Interviewer: What surface does this nanobody cover on its target, a core-binding (CB) domain-containing protein?

Designer: An exposed strand and the helices beside it, where hydrophobic patches lie next to charged side chains. All structures and effects here are predicted, with no binding measurements behind them.

Interviewer: The target sequence is: MGIRKRKLTESMKLIVACYSRDQWQQLLATADDSKDLESTWEEWRENVDMWIATLKSAGADITEVSIDVDDFIEYCRIHNLPNNAETRSEYVTRIIRESA

The starting binder, numbered sequentially like the target, is: QVKLEESGGGLVQAGGSLRLSCAASGSTSTLVTMGWFRQAPGKEREFVADIRLSDGITYYADSVKGRFTIYRDNYKNTVYLQMNSLKPEDTAVYYCNAASKLFEVIYWGQGTQVTVSS

The first trial puts phenylalanine in place of both the binder's Val32, in CDR1, and Glu104, in CDR3. Val32 touches the target's Glu86 and Ser89, while Glu104 touches Ala17, Ser89 and Val92 and forms a salt bridge with Arg88. Is predicted binding better, worse or the same?

Designer: Worse than the template, meaning the best design so far. No reliable pose emerges. Added bulk or lost charge could be responsible.

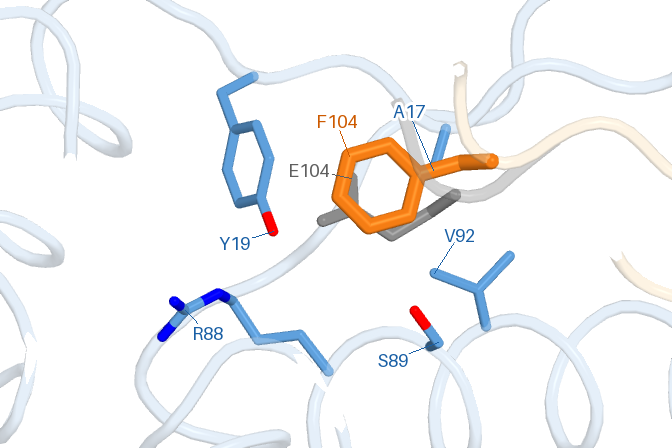
Phenylalanine in place of Glu104 near Arg88, with the old side chain gray, the new one orange and target residues blue. Only one of the repeated predictions is pictured each time, with dashes for its possible hydrogen bonds; the text goes by what most predictions agree on, which may be fewer bonds.

Interviewer: Next come methionine in place of Phe103 and arginine in place of Ile106, both in CDR3. Phe103 meets the target's Asn47, Val48 and Trp51. Ile106 rests on Val92, Thr93 and Ile96, its backbone hydrogen-bonded to Ile15. Summarise the predicted consequence.

Designer: Reduced binding, without a dependable pose. A charge may suit that hydrophobic patch poorly, but the mutations cannot be separated.

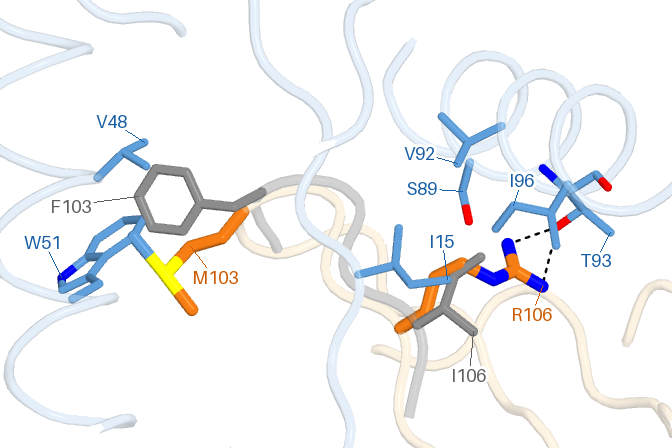
Methionine in place of Phe103 and arginine in place of Ile106, with Trp51 and Ile96.

Interviewer: Does valine in place of Glu104, the partner of the target's Arg88, leave predicted affinity intact?

Designer: No, it drops, and the pose is uncertain. Losing the salt bridge probably matters.

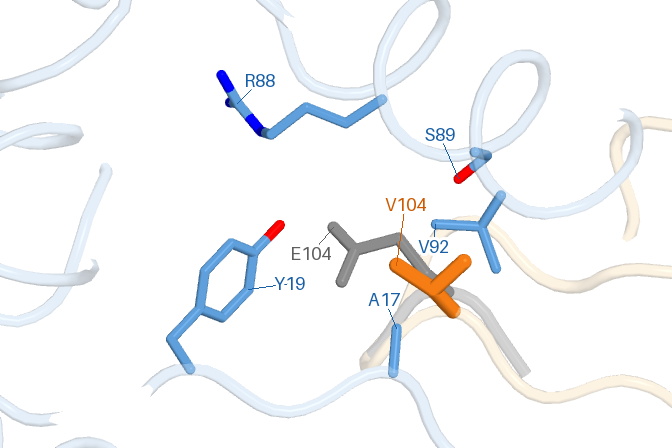
Valine in place of Glu104, near Arg88 and Val92.

Interviewer: How does phenylalanine in place of Ile106, against the target's Val92 and Ile96, compare?

Designer: Predicted binding is worse, with no convincing pose. The loop, as it stands, may not accommodate a ring.

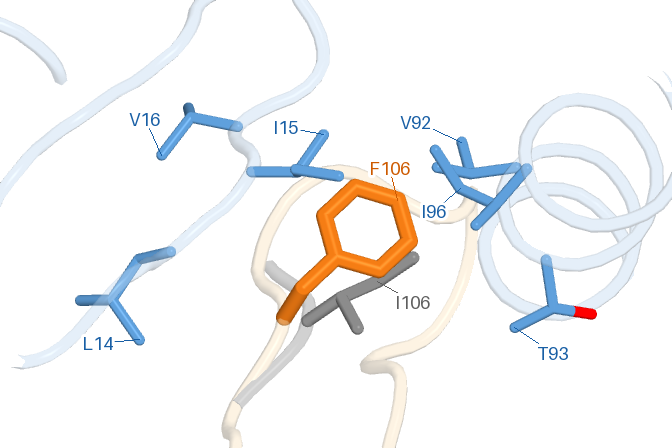
Phenylalanine in place of Ile106, overlaid on the earlier pose near Val92 and Ile96.

Interviewer: In CDR3, Leu102 contacts the target's Trp51. What follows from tyrosine in place of Leu102?

Designer: Reduced predicted binding. The pose is too uncertain to show why.

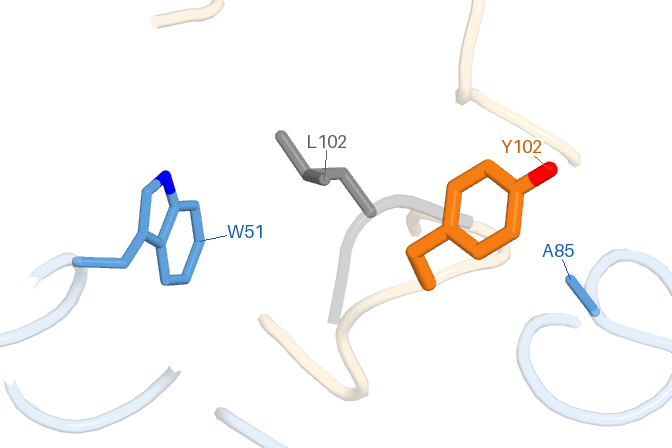
Tyrosine in place of Leu102, overlaid on the earlier pose near Trp51 and Ala85.

Interviewer: In CDR2, Arg52 forms a salt bridge with the target's Glu90. Does affinity hold with lysine in place of Arg52?

Designer: It actually rises greatly in the prediction, and this becomes the template. Lysine pairs with both Glu86 and Glu90, perhaps because its compact charged tip fits between them. The binder's Thr33 and Ser54 also gain hydrogen bonds to the target's Thr93 and Glu86, respectively.

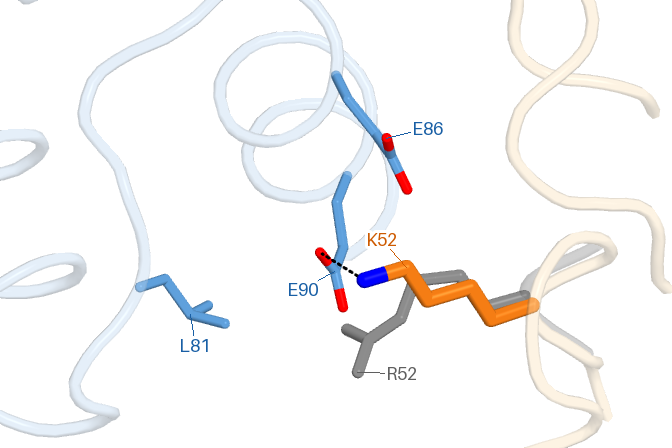
Lysine in place of Arg52, with Glu86 and Glu90.

Interviewer: Ile106 now lies against the target's Ile15, Val92 and Ile96. Is tyrosine in place of Ile106 better, worse or the same?

Designer: Far worse, by prediction, with no trustworthy pose. As with phenylalanine, the ring may not fit in this setting.

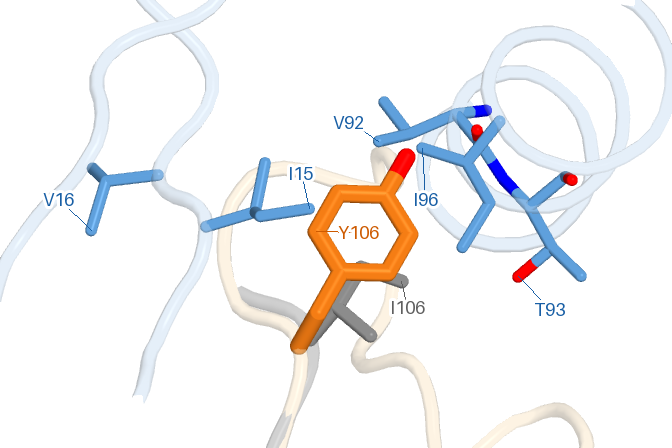
Tyrosine in place of Ile106, overlaid on the earlier pose near Ile15, Val92 and Ile96.

Interviewer: Take histidine in place of Phe103 with alanine in place of Val105. In the template, Phe103 touches the target's Trp44, Asn47, Val48 and Trp51, and Val105 touches Leu14, Val16 and Trp51. What is the consequence?

Designer: Essentially unaltered predicted binding, so the template stays. Both new residues still reach Trp51, and histidine keeps Val48. The lost contacts may be dispensable.

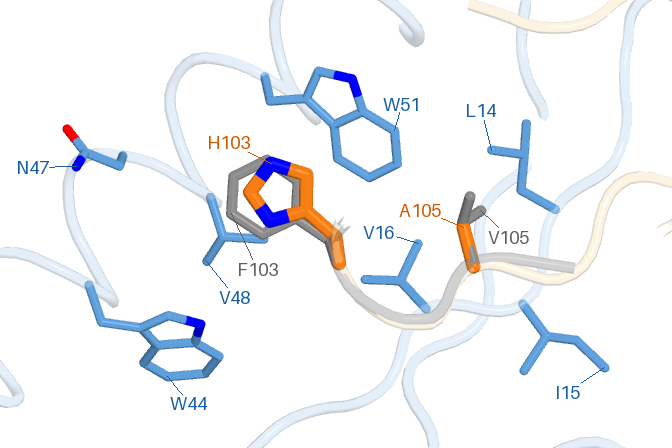
Histidine in place of Phe103 and alanine in place of Val105, with Val16, Val48 and Trp51.

Interviewer: Does lysine in place of Val32, beside the target's Glu86 and Ser89, preserve affinity?

Designer: No, predicted affinity falls sharply. The binder sits differently, and the lysine finds no stable partner. Despite the acid nearby, this site may lack room for a long side chain.

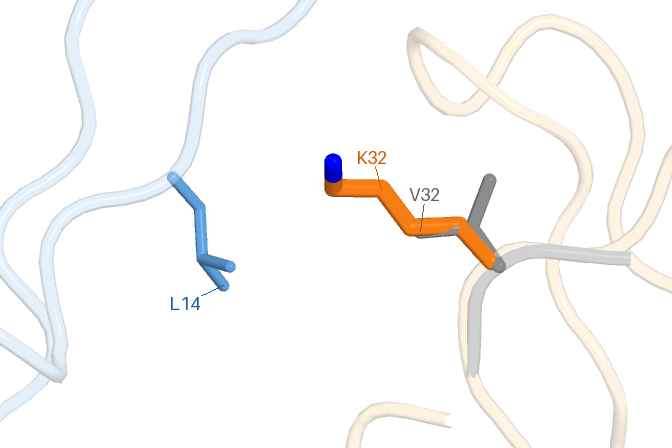
Lysine in place of Val32, with the old binder overlaid on the new pose and Leu14 drawn.

Interviewer: How about histidine in place of Phe103, on the target's Trp51, with tyrosine in place of Ile106, on its Ile96?

Designer: Predicted binding is far worse, and no pose is credible. Histidine apparently cannot offset the tyrosine.

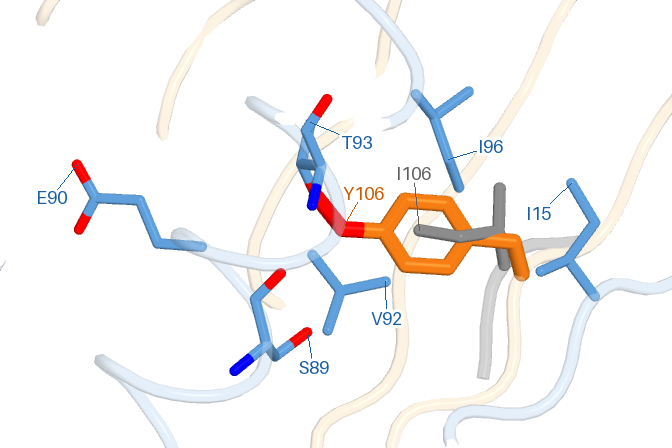
Tyrosine in place of Ile106, near Ile15, Val92 and Ile96.

Interviewer: In CDR1, Thr33 hydrogen-bonds to the target's Thr93, while Ile106 covers the hydrophobic patch. Summarise isoleucine in place of Thr33 with serine in place of Ile106.

Designer: Greatly reduced predicted binding. Ile33 touches Glu90 and lacks the hydrogen bond. Ser106 keeps the backbone bond to Ile15 but loses the packing, and the binder's Lys52 loses its bridge to Glu86. Either mutation could contribute.

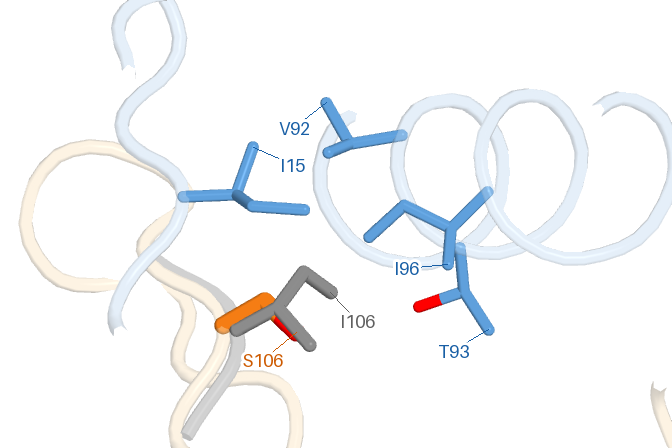
Serine in place of Ile106, with Ile15, Val92 and Ile96.

Interviewer: Leu102 and Val105 both contact the target's Trp51. Is affinity intact with arginine in place of Leu102 and alanine in place of Val105?

Designer: Yes, it is predicted to be about the same, and the template stays. Arginine only grazes Trp51, while alanine keeps that contact but gives up Leu14 and Val16. Neither original side chain seems essential.

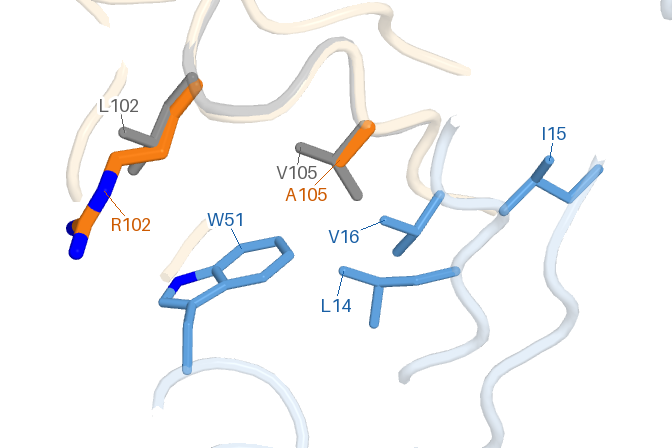
Arginine in place of Leu102 and alanine in place of Val105, with Leu14, Val16 and Trp51.

Interviewer: Val105 and Ile106 both lie along the target's strand, around Ile15. Is alanine in place of Val105 with tyrosine in place of Ile106 better, worse or the same?

Designer: Better, as predicted, and both join the template. Alanine touches Trp51, while tyrosine keeps the backbone bond to Ile15 and lies on Thr93 and Ile96. Tyrosine alone fares badly, so the smaller neighbour may let the loop settle with a ring there.

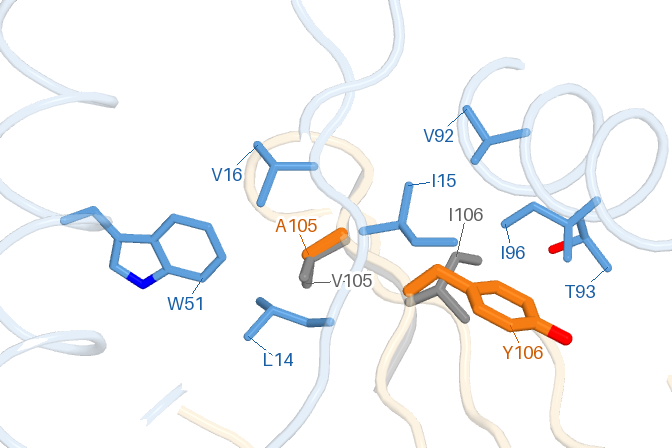
Alanine in place of Val105 and tyrosine in place of Ile106, with Ile15, Trp51 and Ile96.

Interviewer: Thr33 now rests against the target's Thr93. What does leucine in place of Thr33 do?

Designer: It reduces predicted binding. Leucine scarcely reaches Thr93, and the binder's Lys52 loses its Glu86 bridge and its packing against Glu90. Leucine's shape may disturb that charged cluster.

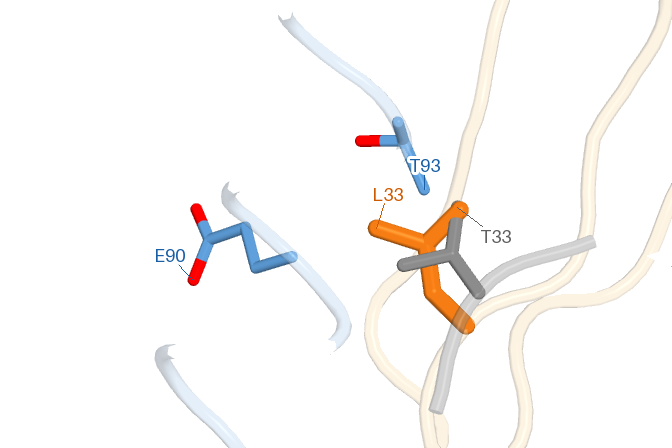
Leucine in place of Thr33, with Glu90 and Thr93.

Interviewer: Does isoleucine in place of Thr33, at that same Thr93 contact, leave affinity intact?

Designer: Yes, predicted affinity is about level, so threonine stays. Isoleucine touches Glu90 and Thr93, perhaps fitting because it branches near the backbone like threonine. That casts suspicion on serine in the earlier pair, though the template differs.

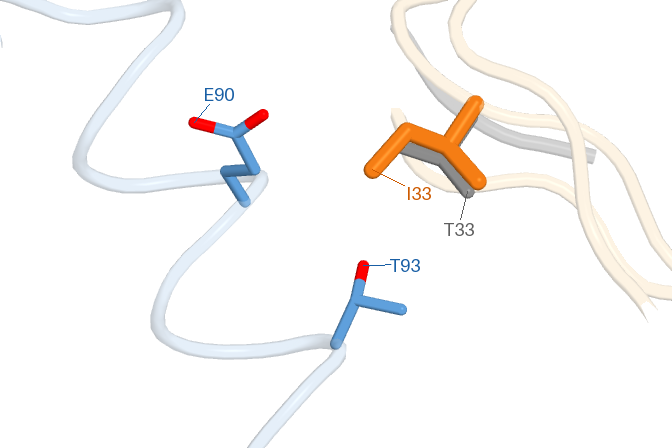
Isoleucine in place of Thr33, with Glu90 and Thr93.

Interviewer: Phe103 currently touches the target's Asn47, Val48 and Trp51. How does histidine in place of Phe103 compare on this template?

Designer: Predicted binding is better, and it is carried forward. Histidine touches only Trp51, while the binder's Val32, Asp50 and Glu104 gain contacts with Glu90, Arg97 and Tyr19, respectively. The smaller ring may allow closer seating elsewhere.

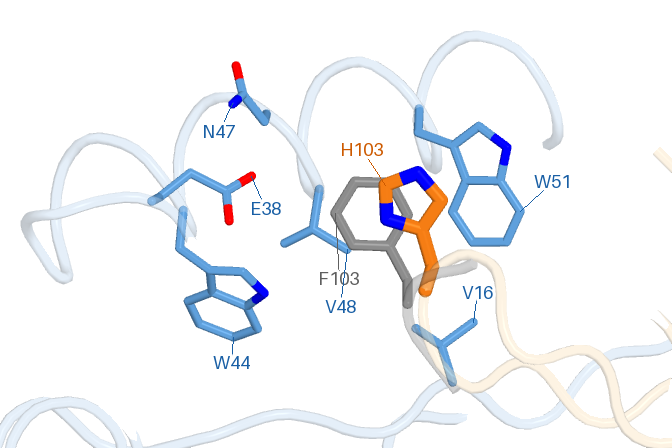
Histidine in place of Phe103, with Asn47, Val48 and Trp51.

Interviewer: In CDR2, Asp50 forms a salt bridge with the target's Arg97. Summarise the effect of valine in place of Asp50.

Designer: Reduced predicted binding. The pose changes, putting valine against the target's Trp51. The charge pair probably helps orient the binder.

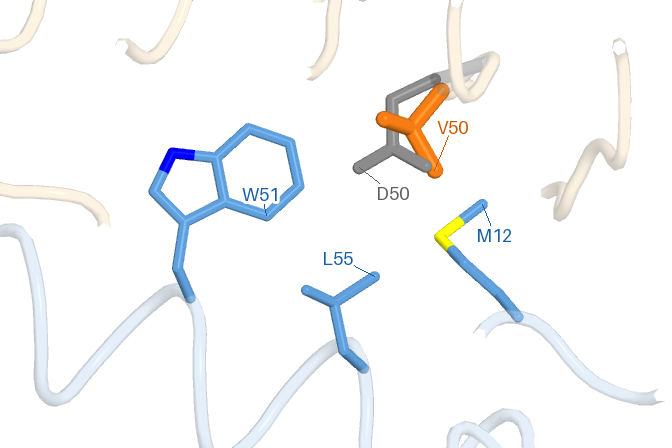
Valine in place of Asp50, with the old binder overlaid on the new pose near Trp51 and Leu55.

Interviewer: Val32 now meets the target's Glu86, Ser89 and Glu90. Does tyrosine in place of Val32 preserve affinity?

Designer: No, predicted affinity drops steeply, with no reliable pose. Every larger residue tried here fares poorly, suggesting tight space.

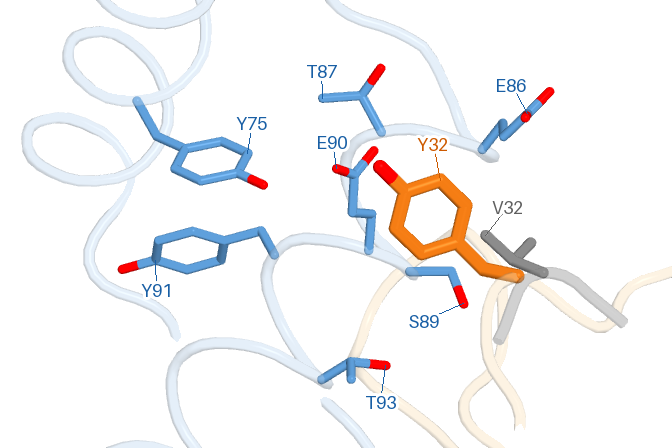
Tyrosine in place of Val32, overlaid on the earlier pose near Glu86, Ser89 and Glu90.

Interviewer: Which design is best overall?

Designer: The one carrying Lys52, His103, Ala105 and Tyr106. Its modelled interface is confident, and its predicted binding is far better than the starting binder's.

Its sequence is: QVKLEESGGGLVQAGGSLRLSCAASGSTSTLVTMGWFRQAPGKEREFVADIKLSDGITYYADSVKGRFTIYRDNYKNTVYLQMNSLKPEDTAVYYCNAASKLHEAYYWGQGTQVTVSS

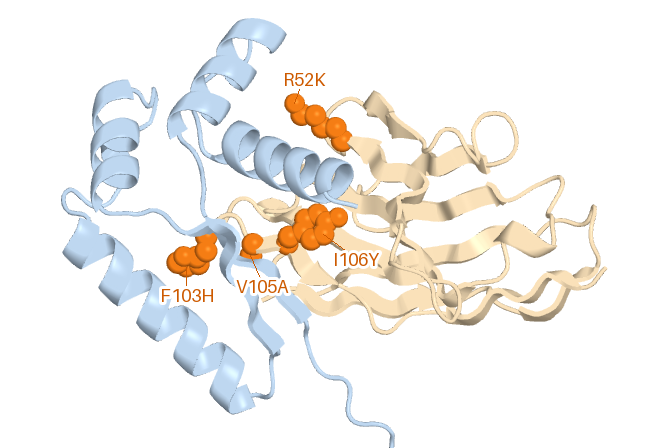
The final complex, with the target pale blue, the binder pale orange and the mutated side chains as orange spheres.

Interviewer: What does this target want from a binder?

Designer: The predictions favor matched charges: the binder's Lys52 by the target's Glu90 and Glu86, Asp50 by Arg97, and Glu104 by Arg88. They favor CDR3 pairing with the target's strand at Ile15, the binder's Tyr106 covering Ile96 with a small Ala105 beside it, and His103 against Trp51. At binder positions 32 and 33, compact branched side chains suit the target's helix. The predictions discourage removing those charges, enlarging Val32, putting leucine at 33 or tyrosine at 102, and placing a ring at 106 while valine remains at 105.